Interviewer: The target is a bacterial NIPSNAP domain-containing protein: MIYELREYRIKPGCLQEFVRFMDEELLPFQASKGVTVVGSFTVPQDPSRYVWIRAFANERERERICQAVYGSSEWEERFGPKCDELMEAQGLQVSLLEPTPGSRLQ

The starting binder is a nanobody, numbered sequentially along its chain: QVQLQESGGGLVQAGGSLRLSCAASGRDFSLFVMGWFRQAPGKEREFVAAISSSGGRTYDADSVKGRFAISRDNAKNTVYLQMNSLKPEDTAVYYCAAVYEGGNPRKREYFQYWGQGTQVTVSS

Predicted starting complex, target first:
Amino acid sequence: MIYELREYRIKPGCLQEFVRFMDEELLPFQASKGVTVVGSFTVPQDPSRYVWIRAFANERERERICQAVYGSSEWEERFGPKCDELMEAQGLQVSLLEPTPGSRLQ
Amino acid sequence: QVQLQESGGGLVQAGGSLRLSCAASGRDFSLFVMGWFRQAPGKEREFVAAISSSGGRTYDADSVKGRFAISRDNAKNTVYLQMNSLKPEDTAVYYCAAVYEGGNPRKREYFQYWGQGTQVTVSS
Repeated sequence: MIYELREYRIKPGCLQEFVRFMDEELLPFQASKGVTVVGSFTVPQDPSRYVWIRAFANERERERICQAVYGSSEWEERFGPKCDELMEAQGLQVSLLEPTPGSRLQ
Repeated sequence: QVQLQESGGGLVQAGGSLRLSCAASGRDFSLFVMGWFRQAPGKEREFVAAISSSGGRTYDADSVKGRFAISRDNAKNTVYLQMNSLKPEDTAVYYCAAVYEGGNPRKREYFQYWGQGTQVTVSS
């Protein structure tokens, strides 16, 4: 499987709302398009940070599924704008990850 | 990771037009929001335009609205900036940039990958 580590910086006072939005709306939507949601996390020492990991079976599926997510009317009209509302620009990072041979996630 | 190479800059008379191209090599072009930024001498790099990964949404800076148009061709791994009605104030180095979806495409700080830039000079 192919893994993406996604790290977001959340606007002051918005973390609780962002967590609810992710848990109740955005992550279920991404899962409905074929994304495997591995986990989602906050950082206790830094309440402005949100971290989550998603996975795809292979590169072809990653491209297909991401086009379905980000090309959707739901993304353009609702989810993208909501992310813009709650997230800061600085601190956004996306990293591609591959399992090591000993990883329990393969 | 992706490598970006701009082309199409040059010298042009005020009122004229140029089309910039940005060729991407490497992976994930169809997954990126693509953007154009510019930097004039002594100024900070500023947002010009951006386009969603699917091409369905575009974003323009107020200073170029109605004059510049961003587009993309995912089959050719290329993003374009059509610049019309050019003014001396548009003189700058223009940079192509890329970032995965999920951020605000108007902000330089979101963008992870950058080209080397192409000079546009608009003479009065």

Where do they meet?

Designer: CDR1 lies by the target helix carrying Glu59, Arg62 and Glu63, while CDR2 reaches target Glu76. CDR3 spans target Tyr70, Asp84, the loop from Met87 to Leu92 and the strand bearing Val94. All structures and outcomes here are computed from modelled interfaces, not measured.

Interviewer: What does the first round, S53Y+K107Q, do?

Designer: It ranks far lower. Ser53 in CDR2 only grazes target Tyr70, as Lys107 in CDR3 does target Ala89. The variant has no reliable pose, so neither the added bulk nor the lost charge can be singled out.

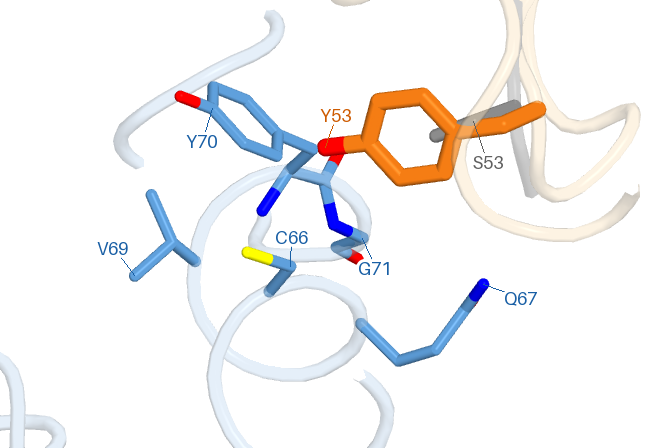
S53Y laid onto the earlier pose near target Gln67 and Tyr70, with the old side chain gray, the new orange and target residues blue. Here and below, any dashes link polar atoms that lie close in one sampled model; the text counts only contacts that most of the models share.

Interviewer: And R106N+Q112F, both in CDR3?

Designer: Far inferior by the score. Binder Arg106 has no stable partner, and Gln112 just brushes target Gln93 and Val94. The variant cannot be placed with confidence, and such faint contacts don't explain why.

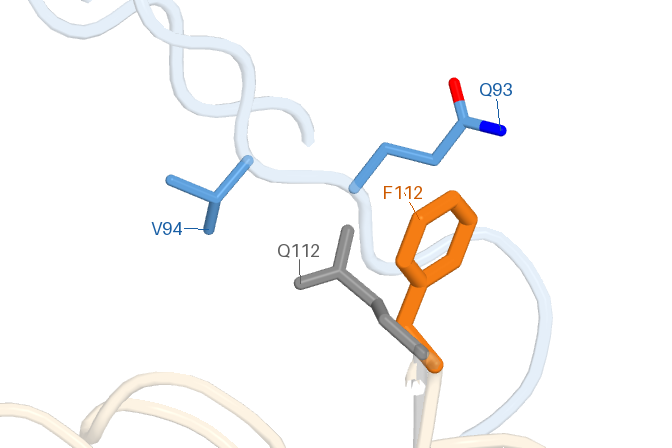
Q112F laid onto the earlier pose beside target Gln93 and Val94.

Interviewer: What about E109W alone?

Designer: That ranks far lower, again without a dependable pose. Glu109 in CDR3 rests against target Gln90, and a large indole may not fit beside that loop.

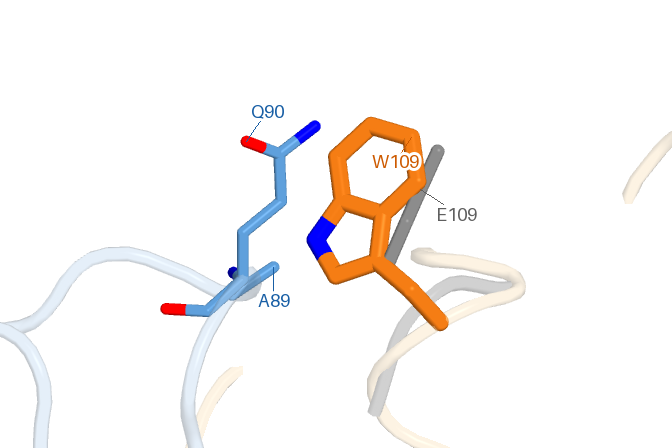
E109W laid onto the earlier pose beside target Ala89 and Gln90.

Interviewer: How does S54R+Y100R fare?

Designer: It ranks lower. Ser54 in CDR2 skims target Gln67 and Gly71, while Tyr100 in CDR3 lies against target Val94. A charge may suit that nonpolar neighbor poorly, but the pose is uncertain and either mutation could be responsible.

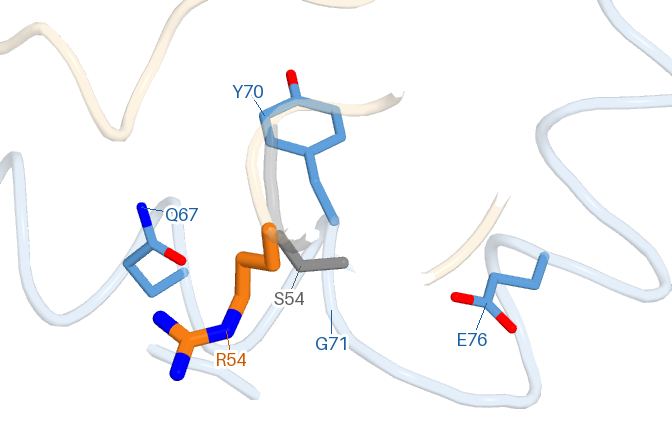
S54R laid onto the earlier pose near target Gln67, Tyr70, Gly71 and Glu76.

Interviewer: Next is R57K, in CDR2.

Designer: It ranks higher and becomes the incumbent, the best design so far and the base for further mutations. Lysine keeps the positive charge and leans on target Glu76 as arginine does, so the contacts leave the gain unexplained.

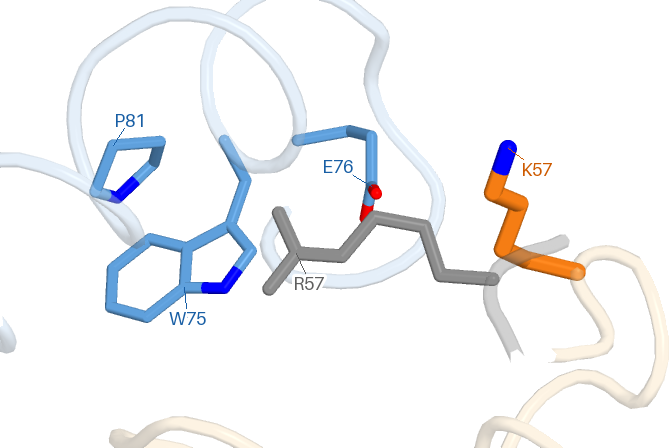
R57K beside target Trp75, Glu76 and Pro81.

Interviewer: And Y100W+Y110R, in CDR3?

Designer: The pair is inferior by the score. Trp100 keeps tyrosine's contact with target Val94. Binder Tyr110 sits against target Ala89 and Leu92; arginine keeps Ala89, adds a salt bridge to target Asp84 and hydrogen-bonds to the backbone of Glu88 and Ala89. However, binder Asn104 trades its packing and hydrogen bond with Asp84 for a backbone bond. The cost can't be assigned to either mutation.

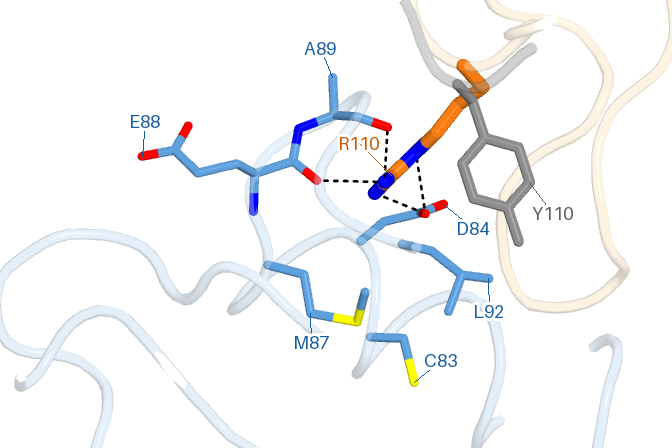
Y110R among target Asp84, Glu88, Ala89 and Leu92.

Interviewer: What happens with Y110F?

Designer: It ranks higher and is carried forward. Without the hydroxyl, the ring sits against target Asp84 and Ala89, and the pose shifts. Binder Leu31 gains target Leu96, Tyr100 gains target Leu92, and Ser30 hydrogen-bonds to target Arg62. Binder Arg27 gives up its salt bridge to target Glu59 and its Leu96 contact, but escapes the like charge of Arg62. The benefit may come from this overall reseating.

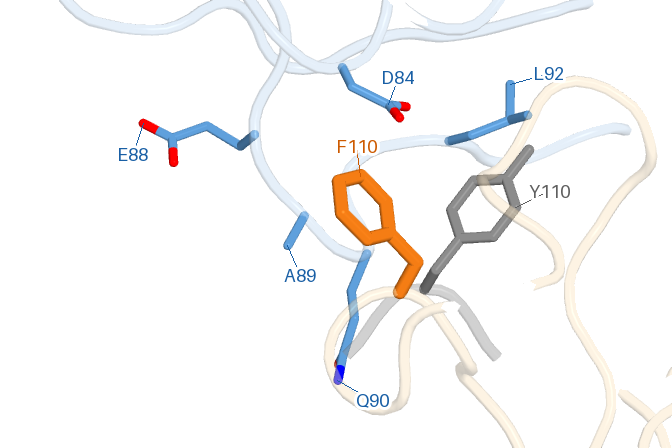
Y110F beside target Asp84, Ala89 and Leu92.

Interviewer: Then Y59E, in the binder's CDR2?

Designer: Far inferior by the score, with no trustworthy pose. Binder Tyr59 hardly meets target Tyr70, so direct contact explains little. Perhaps the ring supports the nanobody's own loops, or an acid is unwelcome near this acid-rich surface.

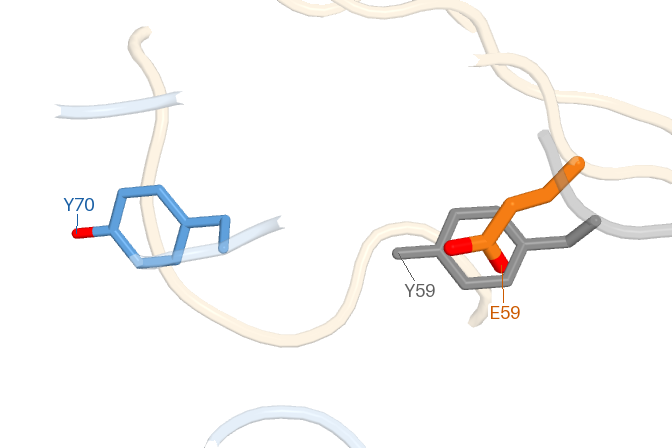
Y59E near target Tyr70.

Interviewer: How about L31M, in CDR1?

Designer: It ranks lower. Leucine nestles against target Glu4, Val94 and Leu96. Methionine keeps Glu4 but swaps the nonpolar pair for target Arg62, and binder Tyr100 loses target Leu92 and Gln93. Branched leucine seems to fit this patch better.

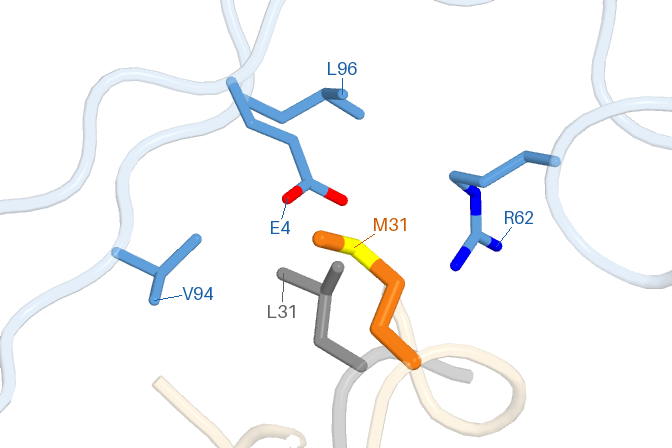
L31M among target Glu4, Arg62, Val94 and Leu96.

Interviewer: K57R reverses an earlier mutation. What comes of it?

Designer: It ranks higher and becomes the incumbent. Lys57 now touches target Gly71 and forms a salt bridge with Glu76; arginine instead hydrogen-bonds to target Gln67 and lies against it and Tyr70, though binder Ser30 loses a hydrogen bond to target Arg62. Y110F has shifted the pose since the earlier swap, so the preferred residue may depend on context.

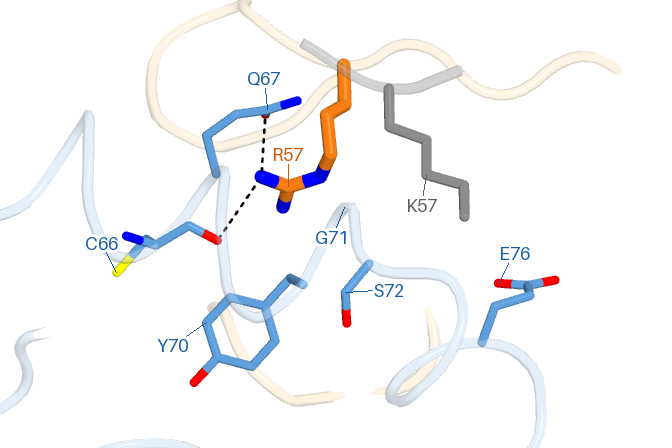
K57R near target Gln67, Tyr70, Gly71 and Glu76.

Interviewer: And E109D?

Designer: It ranks about level, and the incumbent stays. Both acids make a backbone hydrogen bond with target Gln90, which plausibly survives a shorter side chain more easily than tryptophan's bulk.

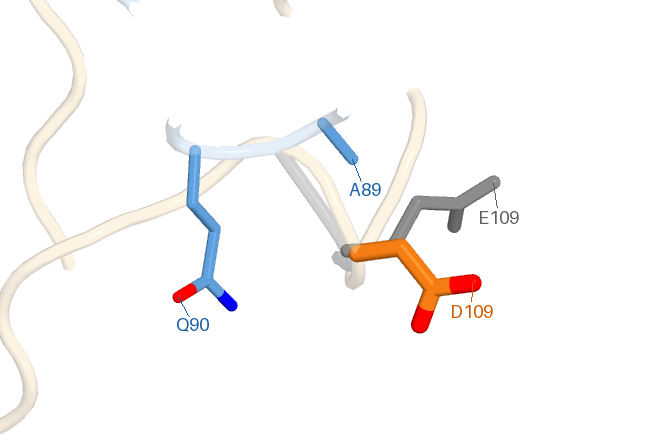
E109D beside target Ala89 and Gln90.

Interviewer: What does G56K do in CDR2?

Designer: It ranks far lower. Glycine scarcely reaches target Gln67, whereas lysine presses on target Gly71 and hydrogen-bonds to its backbone. The pose moves: binder Arg27 regains its old contacts, including the like charge of target Arg62, while Ser30 loses its backbone bond to Arg62 and Leu31 leaves target Val94 and Leu96. The local gain seems to cost CDR1 its seat.

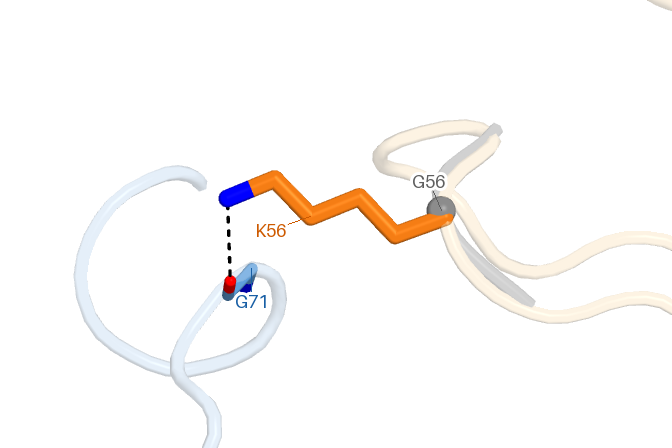
G56K beside target Gly71, with the old binder laid onto the new pose.

Interviewer: And E101P, in CDR3?

Designer: Far inferior by the score. Proline preserves the backbone hydrogen bond with target Arg6 and the contact with Tyr70, yet the pose shifts and binder Ser30 and Leu31 suffer the same losses. Binder Asp28 pairs with target Arg62 but nears the like-charged Glu59. Proline's rigidity may reshape CDR3 enough to displace CDR1.

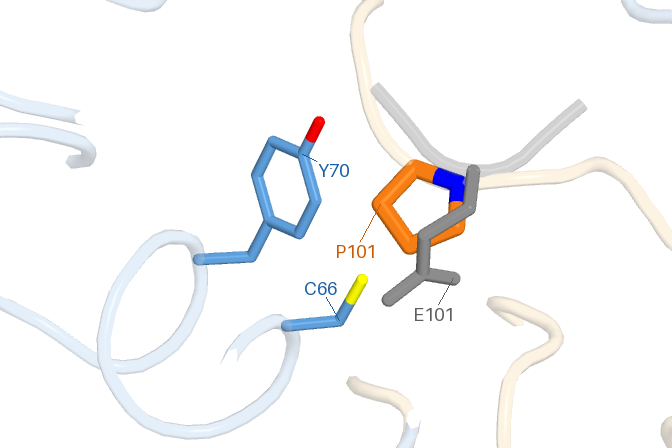
E101P beside target Cys66 and Tyr70.

Interviewer: How does S54H+G103R come out?

Designer: It is superior by the score, and both mutations are kept. His54 retains serine's contact with target Glu63 and adds a hydrogen bond to target Glu59. In CDR3, Gly103 only grazes target Leu92, but arginine forms a salt bridge with Asp84, lies along Met87 and Leu92, and hydrogen-bonds to the backbone of Glu88 and Ala89. Binder Gly102 gains a backbone bond with target Trp75, while binder Glu101, Asn104 and Arg106 lose polar links. This round alone cannot divide the credit.

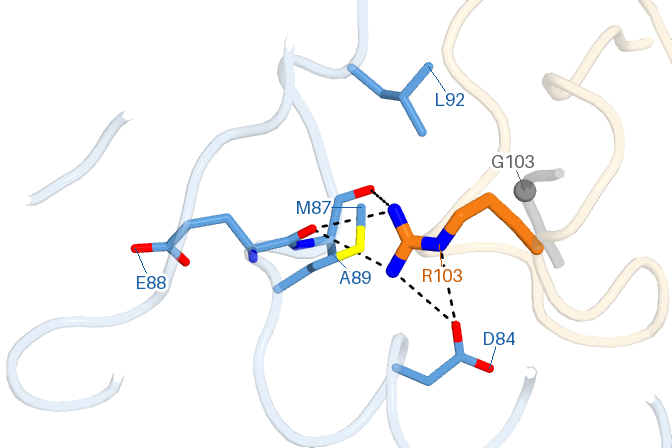
G103R among target Asp84, Met87, Glu88, Ala89 and Leu92.

Interviewer: What about Y113L, in CDR3?

Designer: The rank is essentially unchanged, so the incumbent stands. Tyrosine merely brushes target Gln93 and leucine has no lasting contact, suggesting a peripheral position.

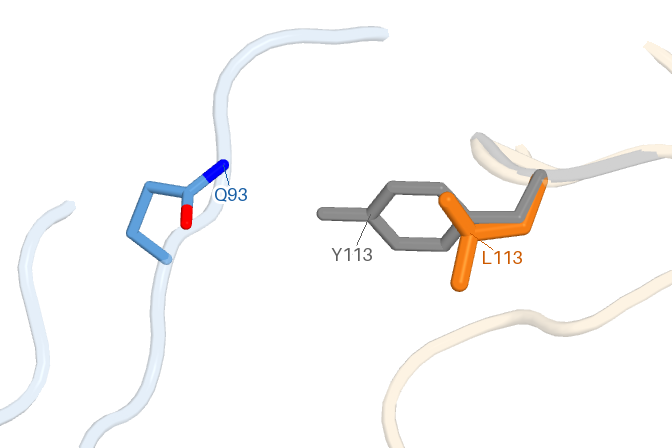
Y113L near target Gln93.

Interviewer: And R103S?

Designer: It ranks lower. Serine hardly reaches target Asp84, Met87 or Leu92, and the salt bridge and bonds to the loop backbone vanish. Binder Glu101 and Asn104 recover contacts, but Gly102 loses target Trp75 and Gln112 loses target Gly91 and Leu92. With His54 unchanged, this supports a contribution from arginine itself, probably through both reach and charge.

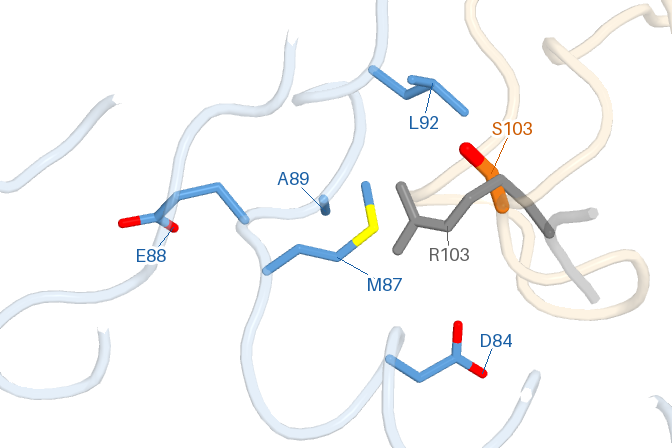
R103S near target Asp84, Met87 and Leu92.

Interviewer: What does L31A+Y100D give?

Designer: A lower rank. Ala31 gives up target Val94 and Leu96, just skimming Arg62. Asp100 keeps target Leu92 and Val94 but loses Gln93, and binder Ser30 and Gln112 also shed contacts. Thinner nonpolar packing is a plausible cause, though the mutations aren't separated.

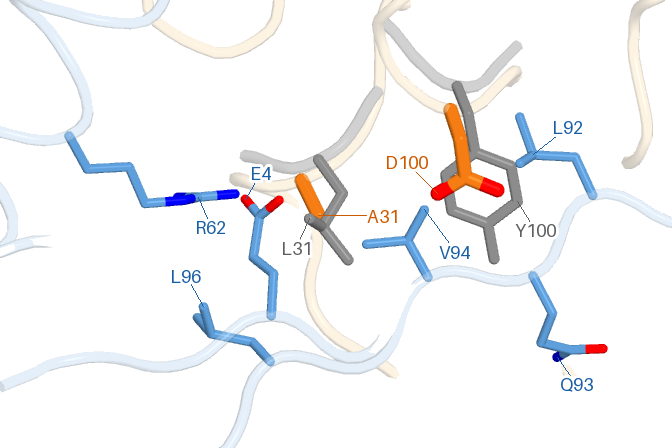
L31A and Y100D near target Arg62, Leu92, Gln93, Val94 and Leu96.

Interviewer: And G102I?

Designer: It is inferior by the score. Isoleucine contacts target Tyr8, Trp75, Cys83 and Met87, and binder Tyr100 gains a bond to the backbone of target Val94. But glycine's backbone bond with Trp75 goes, and binder Arg103 slips off target Leu92. Glycine's flexibility may matter more than filling that space.

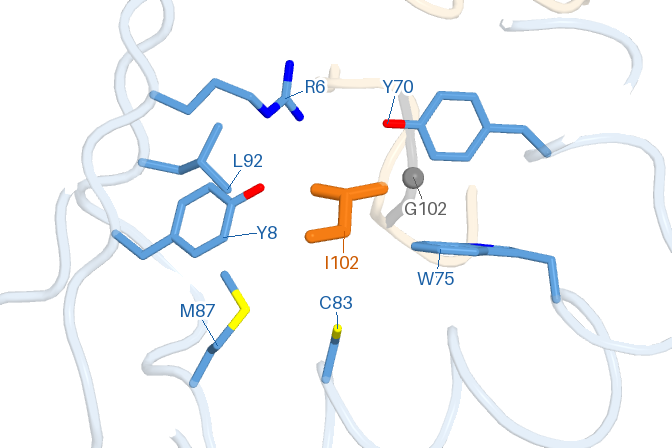
G102I among target Tyr8, Trp75, Cys83 and Met87.

Interviewer: Which design is best overall?

Designer: The one carrying S54H+G103R+Y110F, with position 57 back at arginine. It ranks far higher than the start, and its predicted interface is confident: QVQLQESGGGLVQAGGSLRLSCAASGRDFSLFVMGWFRQAPGKEREFVAAISSHGGRTYDADSVKGRFAISRDNAKNTVYLQMNSLKPEDTAVYYCAAVYEGRNPRKREFFQYWGQGTQVTVSS

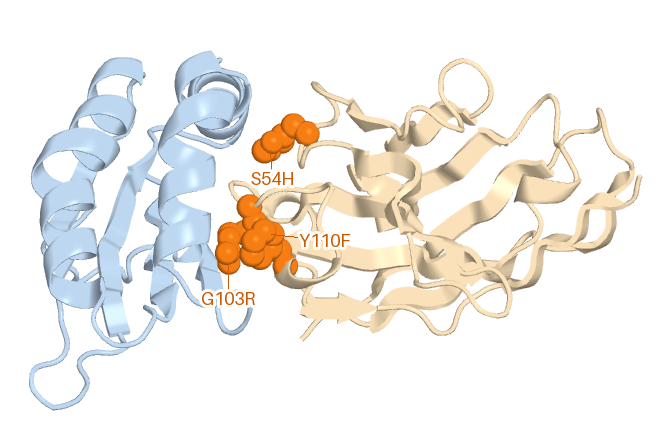
The final complex, with the target pale blue, the binder pale orange and side chains differing from the start as orange spheres.

Interviewer: So what does this target want from a binder?

Designer: The predictions favor a long, positive side chain, Arg103, joining target Asp84 to the Met87 to Leu92 loop, with phenylalanine at binder 110 against Asp84 and Ala89. They favor Leu31 on target Val94 and Leu96, with Tyr100 alongside, although position 100 never changes alone. Binder Glu109, Phe111 and Gln112 hold the target loop through hydrogen bonds involving backbone, and either acid serves at 109. Along the target's helical face, they favor Ser30 bonded to Arg62, Arg57 by Gly71 in this pose and, less certainly, His54 at Glu59 and Glu63.

They disfavor replacing binder Gly56 or Gly102 with large residues, proline at 101, tryptophan at 109 and glutamate at 59. Above all, they disfavor changes that pull Leu31 off the target's nonpolar strand, even when new contacts appear elsewhere.